Student: The target is a TTF-type domain-containing protein from Mesangiospermae.

Target sequence: MVDILLQKGPKRDKSIRHGPRDKISRRFSATAYSRVLPNGETCDREWLVYSKDLDKIFCFCCKLLRKGLVRGSLANEGFSDWIHLSGRLQQHETSREHVTNMSTWYDLRTRLKNNQTIDKVAQ

Starting nanobody: QVQLVESGGGLVQAGGSLRLSCAASGRTSSVDLMGWFRQAPGKEREIVGAILNIDDNTYYADSVRGRVTISRDYAQNTVYLQMNSLKPEDTAVYYCAAQVLRLTPSGVLLTNLDYWGQGTQVTVSS

The two are predicted to dock like this:
């Protein structure tokens, strides 16, 4: 059960382009899911998910793979300070904790895929 | 601590539908996963499905896939199990459960459920 949810990764409602505006007219935008690389290509922030019910974003791997004391709203209560979004995303993506959790998440997905495939073949 | 209370069980004819509710209270913000389980007489408890708190992604057991839907109402801290096309083999006590996901020091994900409801009886007559 949990194995399949971790392998799927975050579920995104693609019909949501924007969240509600805050008191300074800032909001979540689905453009946050994409990062522009120096070579002009874009890549997806596979770890990022927006909750419309909470009006917050989370880091999927940092929220779910916490090992004790974890700081930062992306791993805890959710982030909604939209005016500082770009800076927060950049800071989070380069943090040691996020890089470690991304590696753990990749390893878990690989182990779960291999175990499920091996079990089916062995039967 | 988290308390879970199921409701909505009852008697229904085969082919019918039923919606179960699980109201959560207490420190619900720490819960990562909520799920539905069932136990028929003389059988082991089995998973029906689960919903992940942060993105509402769902899992369904193969035995019920296509016939059930799990949803949430964040305002009421309630998780629902909508069951359609019910069969006599769906007769069981249905339990709501909740989990806080954790890793062991060795990096193995703990999957034991932390909190359980009292259960609600569903009986499907032929």
């Amino acid at each position: 059960m949990v194995d399949i949810l971790l392998q799927k990764g975050p579920k995104r409602d693609k019909s949501i382009r924007h969240g509600p505006r805050d008191k300074i007219s800032r909001r979540f935008s689905a453009t946050a899911y994409s990062r522009v690389l120096p070579n002009g290509e874009t890549c997806d922030r596979e770890w990022l998910v927006y909750s419309k019910d909470l009006d917050k974003i989370f880091c999927f791997c940092c929220k779910l793979l916490r090992k004790g004391l974890v700081r930062g709203s992306l791993a805890n209560e959710g982030f909604s300070d939209w005016i500082h979004l770009s800076g927060r995303l950049q800071q989070h993506e380069t943090s040691r904790e996020h890089v470690t959790n991304m590696s753990t998440w990749y390893d878990l997905r690989t182990r779960l895929k291999n175990n499920q495939t091996i079990d089916k073949v062995a039967q | 601590q988290v308390q879970l209370v199921e409701s909505g069980g009852g008697l229904v004819q085969a082919g019918g539908s039923l919606r179960l509710s699980c109201a959560a209270s207490g420190r619900t913000s720490s819960v990562d996963l909520m799920g539905w389980f069932r136990q028929a007489p003389g059988k082991e408890r089995e998973i029906v499905g689960a919903i992940l708190n942060i993105d509402d992604n769902t899992y369904y057991a193969d035995s019920v896939r296509g016939r059930v839907t799990i949803s949430r109402d964040y305002a009421q801290n309630t998780v629902y199990l909508q069951m359609n096309s019910l069969k006599p083999e769906d007769t069981a006590v249905y339990y709501c459960a909740a989990q806080v996901l954790r890793l062991t020091p060795s990096g193995v994900l703990l999957t034991n459920l932390d909190y359980w409801g009292q259960g609600t009886q569903v009986t499907v007559s032929s």

Tutor: Every structure and binding effect discussed here is predicted, and none is measured.

Student: Numbering each chain sequentially, what does p.Asn57Ile do in the binder's CDR2?

Tutor: The calculation strongly disfavors it. Asn57 rests against the target's Leu5 and Lys11, whereas the mutant has no reliable placement. A branched, nonpolar side chain may fit poorly here.

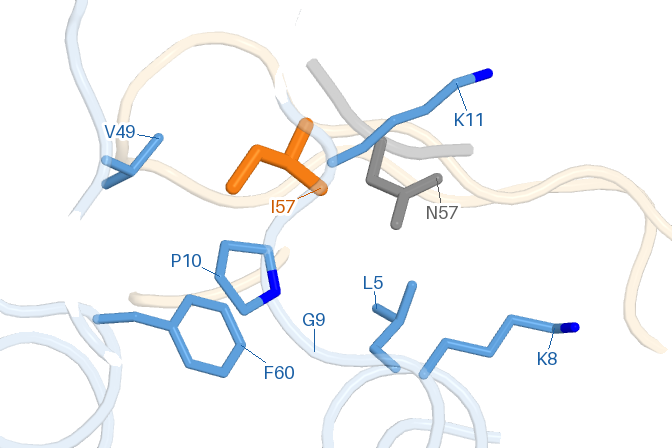
The p.Asn57Ile site, with the old side chain gray, the new one orange, and target residues including Leu5 and Lys11 blue. Only one of the repeated predictions is pictured each time, with dashes for its possible hydrogen bonds; the text follows the consensus of the predictions, so the two can differ.

Student: What about p.Thr58Phe next door?

Tutor: A much weaker binder is expected. Thr58 makes a backbone hydrogen bond to target Lys8, and with phenylalanine the docking becomes uncertain. The bulky ring might disturb that backbone's position.

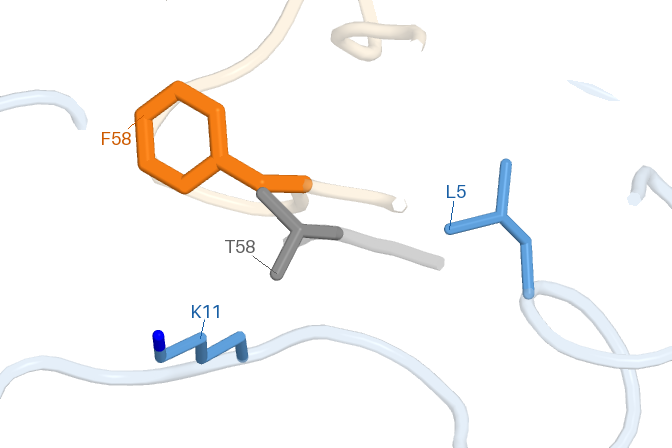
The p.Thr58Phe replacement with target Leu5 and Lys11.

Student: And p.Leu52Phe, also in CDR2?

Tutor: It is heavily disfavored. Leu52 lies against the target's hydrophobic Phe60 and Leu64, but no convincing complex emerges with phenylalanine, perhaps because the ring is the wrong shape.

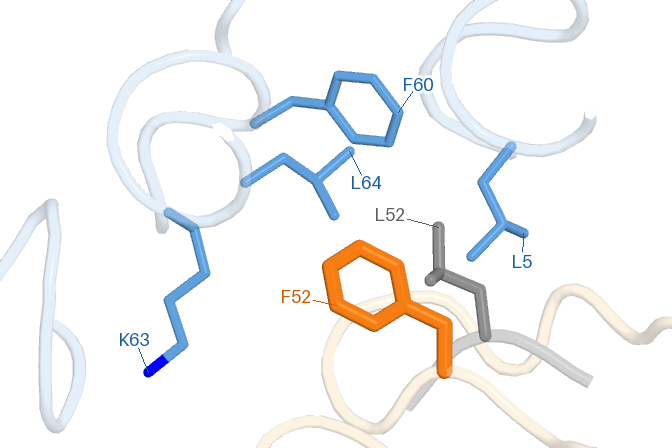
The p.Leu52Phe replacement with target Leu5, Phe60 and Leu64.

Student: How does p.Tyr59Arg fare in that loop?

Tutor: This mutant is expected to bind more weakly. Tyr59 covers target Met1 and Ile4, while arginine leaves the binding mode unresolved. A charged group probably suits those nonpolar partners less than a ring does.

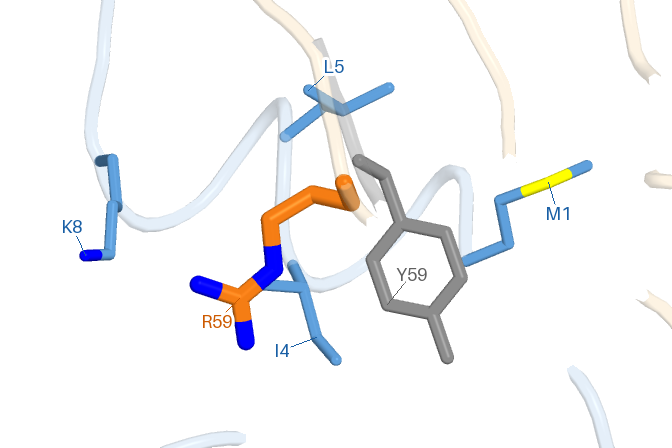
The p.Tyr59Arg replacement with target Met1, Ile4, Leu5 and Lys8.

Student: What happens with p.Leu113Phe in CDR3?

Tutor: The calculation favors it, and it becomes the current lead. Leu113 has no consistent partner, but phenylalanine reaches target Met1, plausibly burying more nonpolar surface. Other contacts shift too: binder Leu52, Ile54 and Thr111 gain target Leu5, Val49 and Val2, respectively, while binder Leu33, Leu103 and Leu109 lose Met1, Leu65 and Val2.

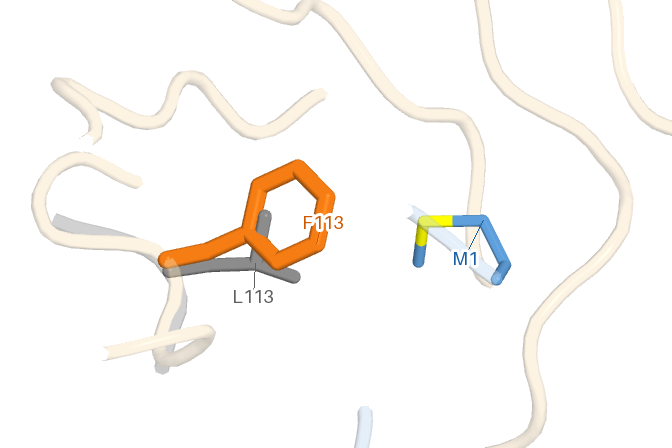
The p.Leu113Phe replacement with target Met1.

Student: On that lead, what does p.Leu52Ile do?

Tutor: Predicted binding is much weaker. Leu52 touches target Leu5, Phe60 and Leu64, yet its isomer yields no dependable complex. Together with the phenylalanine result, this suggests that the site needs leucine's shape as well as its hydrophobicity.

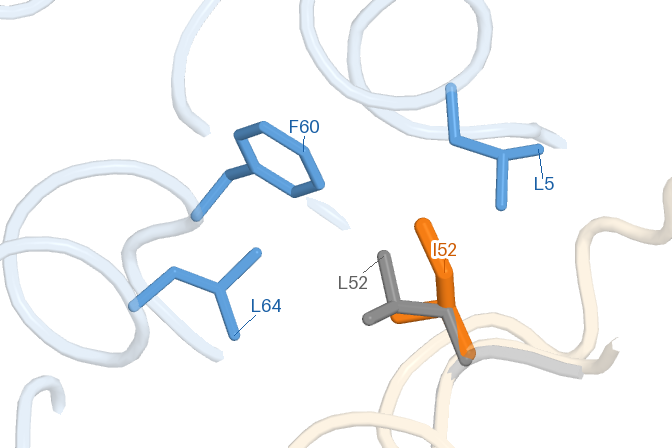
The p.Leu52Ile replacement with target Leu5, Phe60 and Leu64.

Student: And p.Tyr59Trp?

Tutor: The calculation is about indifferent, so the current lead keeps tyrosine. Tryptophan retains target Met1 but loses Ile4, while the binder's framework Tyr74 picks up target Leu54. Either aromatic ring seems acceptable.

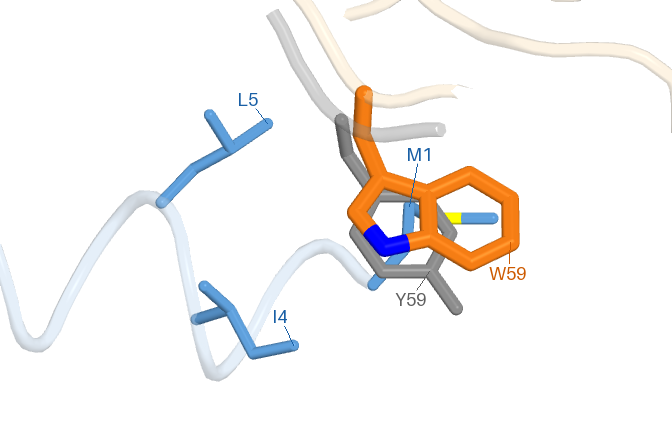
The p.Tyr59Trp replacement with target Met1, Ile4 and Leu5.

Student: What comes of p.Asn57Gln?

Tutor: It is disfavored by the calculation. Glutamine keeps the contacts with target Leu5 and Lys11 and adds a hydrogen bond to the backbone of Gly9, so the contacts don't explain the decline. Staying polar is apparently not enough here.

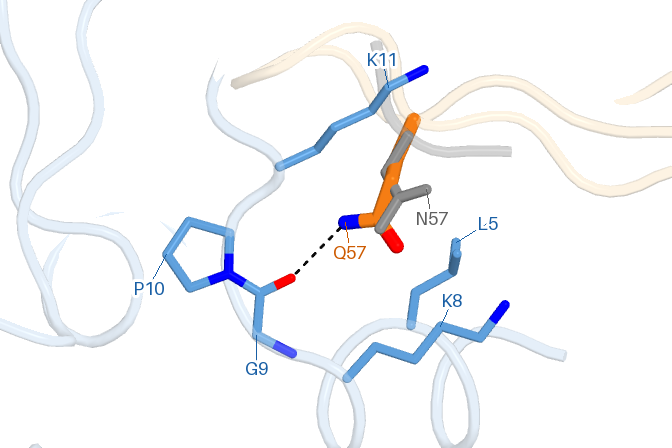
The p.Asn57Gln replacement with target Leu5, Gly9 and Lys11.

Student: Suppose p.Ser29Glu and p.Asp32Phe in CDR1 come with p.Thr111Leu in CDR3?

Tutor: That mutant is expected to be a far weaker binder. In the current lead, Ser29 grazes target Lys63, Asp32 meets Leu64 and Thr111 meets Val2. With all three enlarged, the binder cannot be placed with confidence. Crowding is possible, but no single replacement can be blamed.

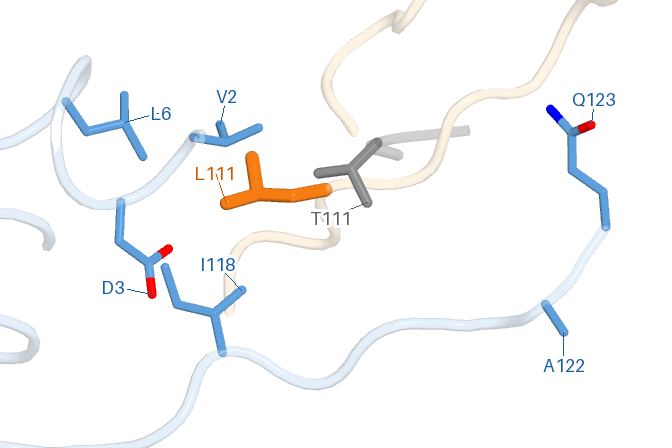
The p.Thr111Leu replacement with target residues including Val2, Asp3 and Leu6.

Student: What about p.Thr104Ser in the binder's CDR3?

Tutor: Predicted binding hardly changes, and the replacement is not kept. Neither side chain engages the target steadily. Elsewhere, binder Tyr74 and Leu103 gain target Leu54 and Leu65, while binder Thr111 loses Val2.

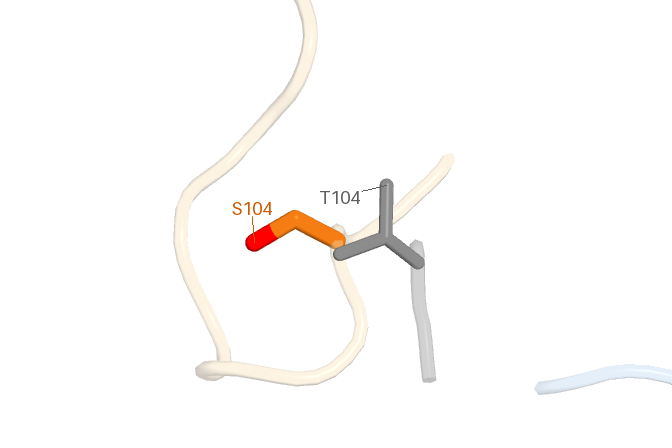
The p.Thr104Ser replacement, with no target residue near enough to draw.

Student: How do p.Ile54Met, p.Asp55Leu and p.Tyr59Trp fare together in CDR2?

Tutor: They are strongly favored by the calculation, and all three enter the current lead. Asp55 had touched target Lys11 and hydrogen-bonded to its backbone. Leu55 instead lies on Phe58, Phe60, Lys63 and Leu64, a patch that Ile54 had covered. Met54 keeps Phe58 and Lys63 and reaches target Leu54 and Glu77, while Trp59 spans Met1, Ile4 and now Leu5. Binder Asn57 also trades its Leu5 contact for a hydrogen bond to the backbone of target Gly9.

Fuller coverage of nonpolar surface is a likely reason, though this mutant alone cannot divide the credit.

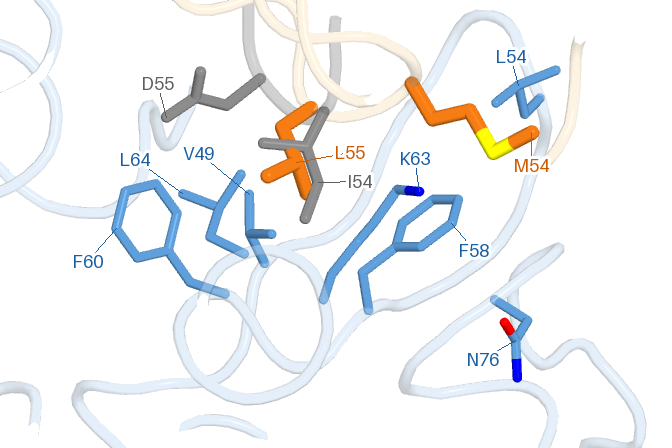
The p.Ile54Met and p.Asp55Leu replacements with target residues including Leu54, Phe58, Phe60, Lys63 and Leu64.

Student: What does p.Gln99Ser do in CDR3?

Tutor: A stronger binder is expected, so it is carried forward. Gln99 only brushes target Val2, and serine has no regular contact, but binder Leu109 gains target Leu65. The smaller residue may help indirectly by letting the loop settle.

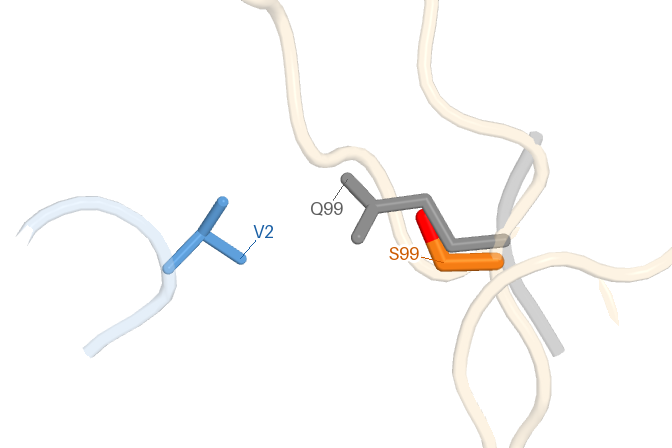
The p.Gln99Ser replacement with target Val2.

Student: And p.Asn112Pro in the same loop?

Tutor: It is neither favored nor disfavored, and the current lead stands. Neither residue holds on to the target, and binder Leu101 loses target Val2 at no evident cost.

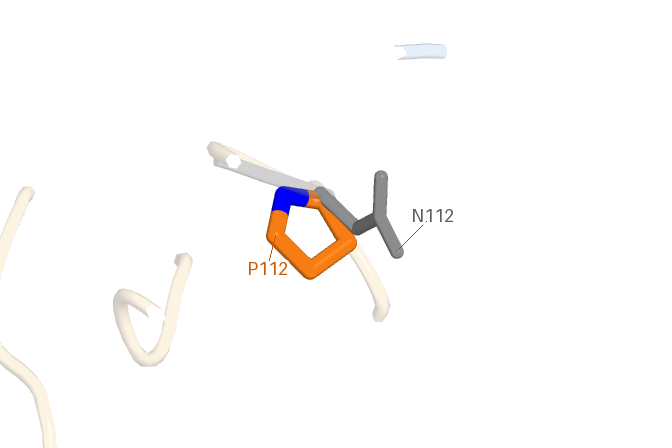
The p.Asn112Pro replacement, with no target residue within drawing range.

Student: What if p.Leu55Asp restores the original residue?

Tutor: The calculation disfavors that sharply, so leucine stays. Aspartate leaves target Phe58, Phe60, Lys63 and Leu64 and bonds to the Lys11 backbone again. Binder Met54 shifts from target Leu54 and Glu77 toward Val49, Phe60 and Leu64, and Asn57 loses its bond to target Gly9. This isolates Leu55 as important in the current lead, probably because a carboxylate is costly to bury on that patch.

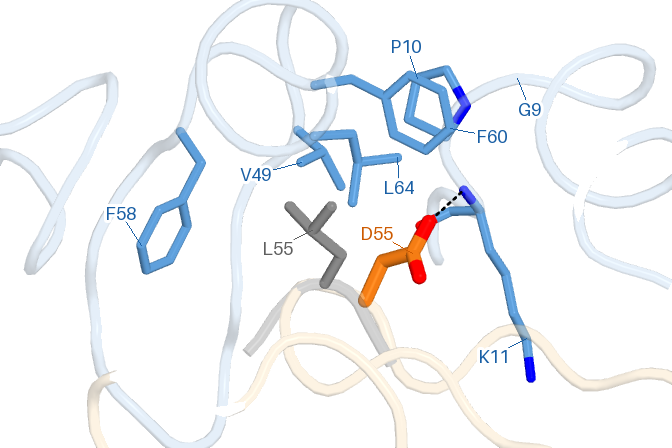
The p.Leu55Asp replacement with target residues including Lys11, Phe58, Phe60 and Leu64.

Student: How about p.Ser29Phe in CDR1?

Tutor: Expected binding is about the same, so serine remains. Ser29 has no stable contact in the current lead, and the ring merely skims target Lys63, presumably burying little.

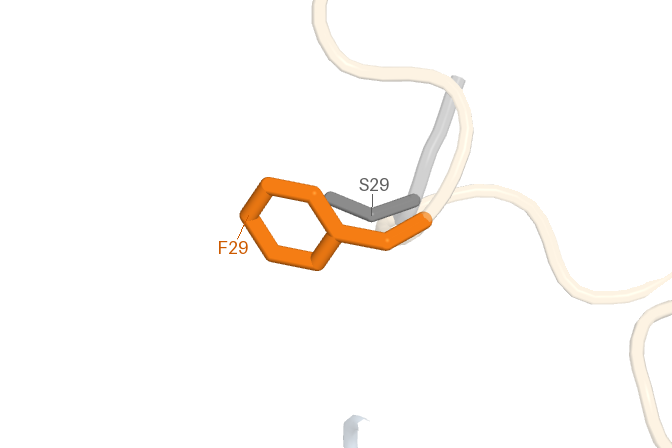
The p.Ser29Phe replacement, with no target residue close enough to show.

Student: What about p.Asp56Gln and p.Asn57Phe in CDR2, with p.Leu103Asp in CDR3?

Tutor: The combination is strongly disfavored. In the current lead, Asp56 sits near the like-charged target Asp53, Asn57 bonds to Gly9, and Leu103 leans on target Lys67 and Thr104. The mutant has no trustworthy docking. Any relief of repulsion may be outweighed by the other replacements, but their effects cannot be separated.

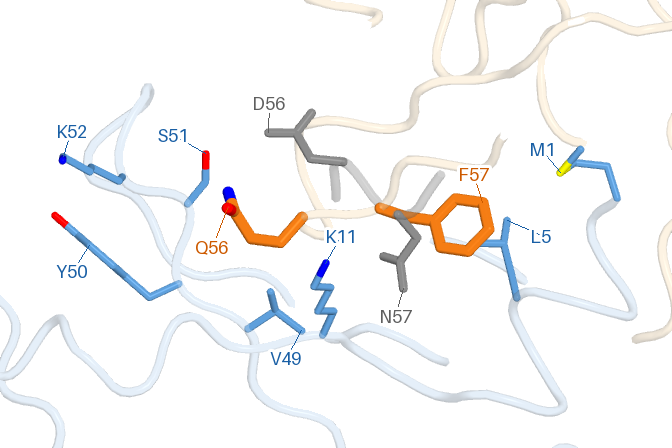
The p.Asp56Gln and p.Asn57Phe replacements with target residues including Leu5, Lys11, Val49 and Ser51.

Student: Which design comes out best overall?

Tutor: The one carrying p.Ile54Met, p.Asp55Leu, p.Tyr59Trp, p.Gln99Ser and p.Leu113Phe. It is expected to be a much stronger binder than the start, and its interface is modelled with confidence.

Final nanobody: QVQLVESGGGLVQAGGSLRLSCAASGRTSSVDLMGWFRQAPGKEREIVGAILNMLDNTWYADSVRGRVTISRDYAQNTVYLQMNSLKPEDTAVYYCAASVLRLTPSGVLLTNFDYWGQGTQVTVSS

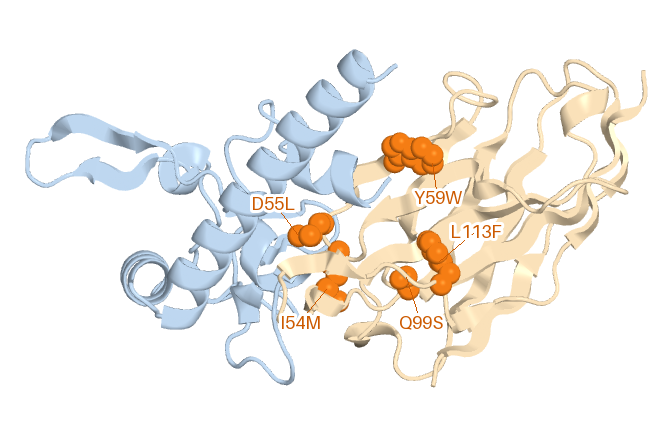
The final complex, with the target pale blue, the binder pale orange, and side chains that differ from the start as orange spheres.

Student: So what does this target want from a binder?

Tutor: The predictions favor well-fitted hydrophobic side chains on two patches. Around target Phe58, Phe60 and Leu64, they favor leucine at binder positions 52 and 55, with Met54 alongside, though its own contribution is untested. At the target's N-terminus, they favor phenylalanine at binder position 113 and tyrosine or tryptophan at 59, both against Met1, while binder Leu101, Leu109 and Thr111 cover Val2.

They also favor a small serine at binder position 99 and keeping Asn57 and Thr58. Polar links complete the modelled interface: Asn57 bonds to target Gly9, binder Asp32 forms a salt bridge with target Arg66, and the backbone of binder Gly107 bonds to target Arg111.

On the binder, the calculations argue against aspartate at 55, arginine at 59, phenylalanine at 52 or 58, and isoleucine at 57. Even conservative replacements, such as isoleucine at 52 or glutamine at 57, are predicted to weaken binding.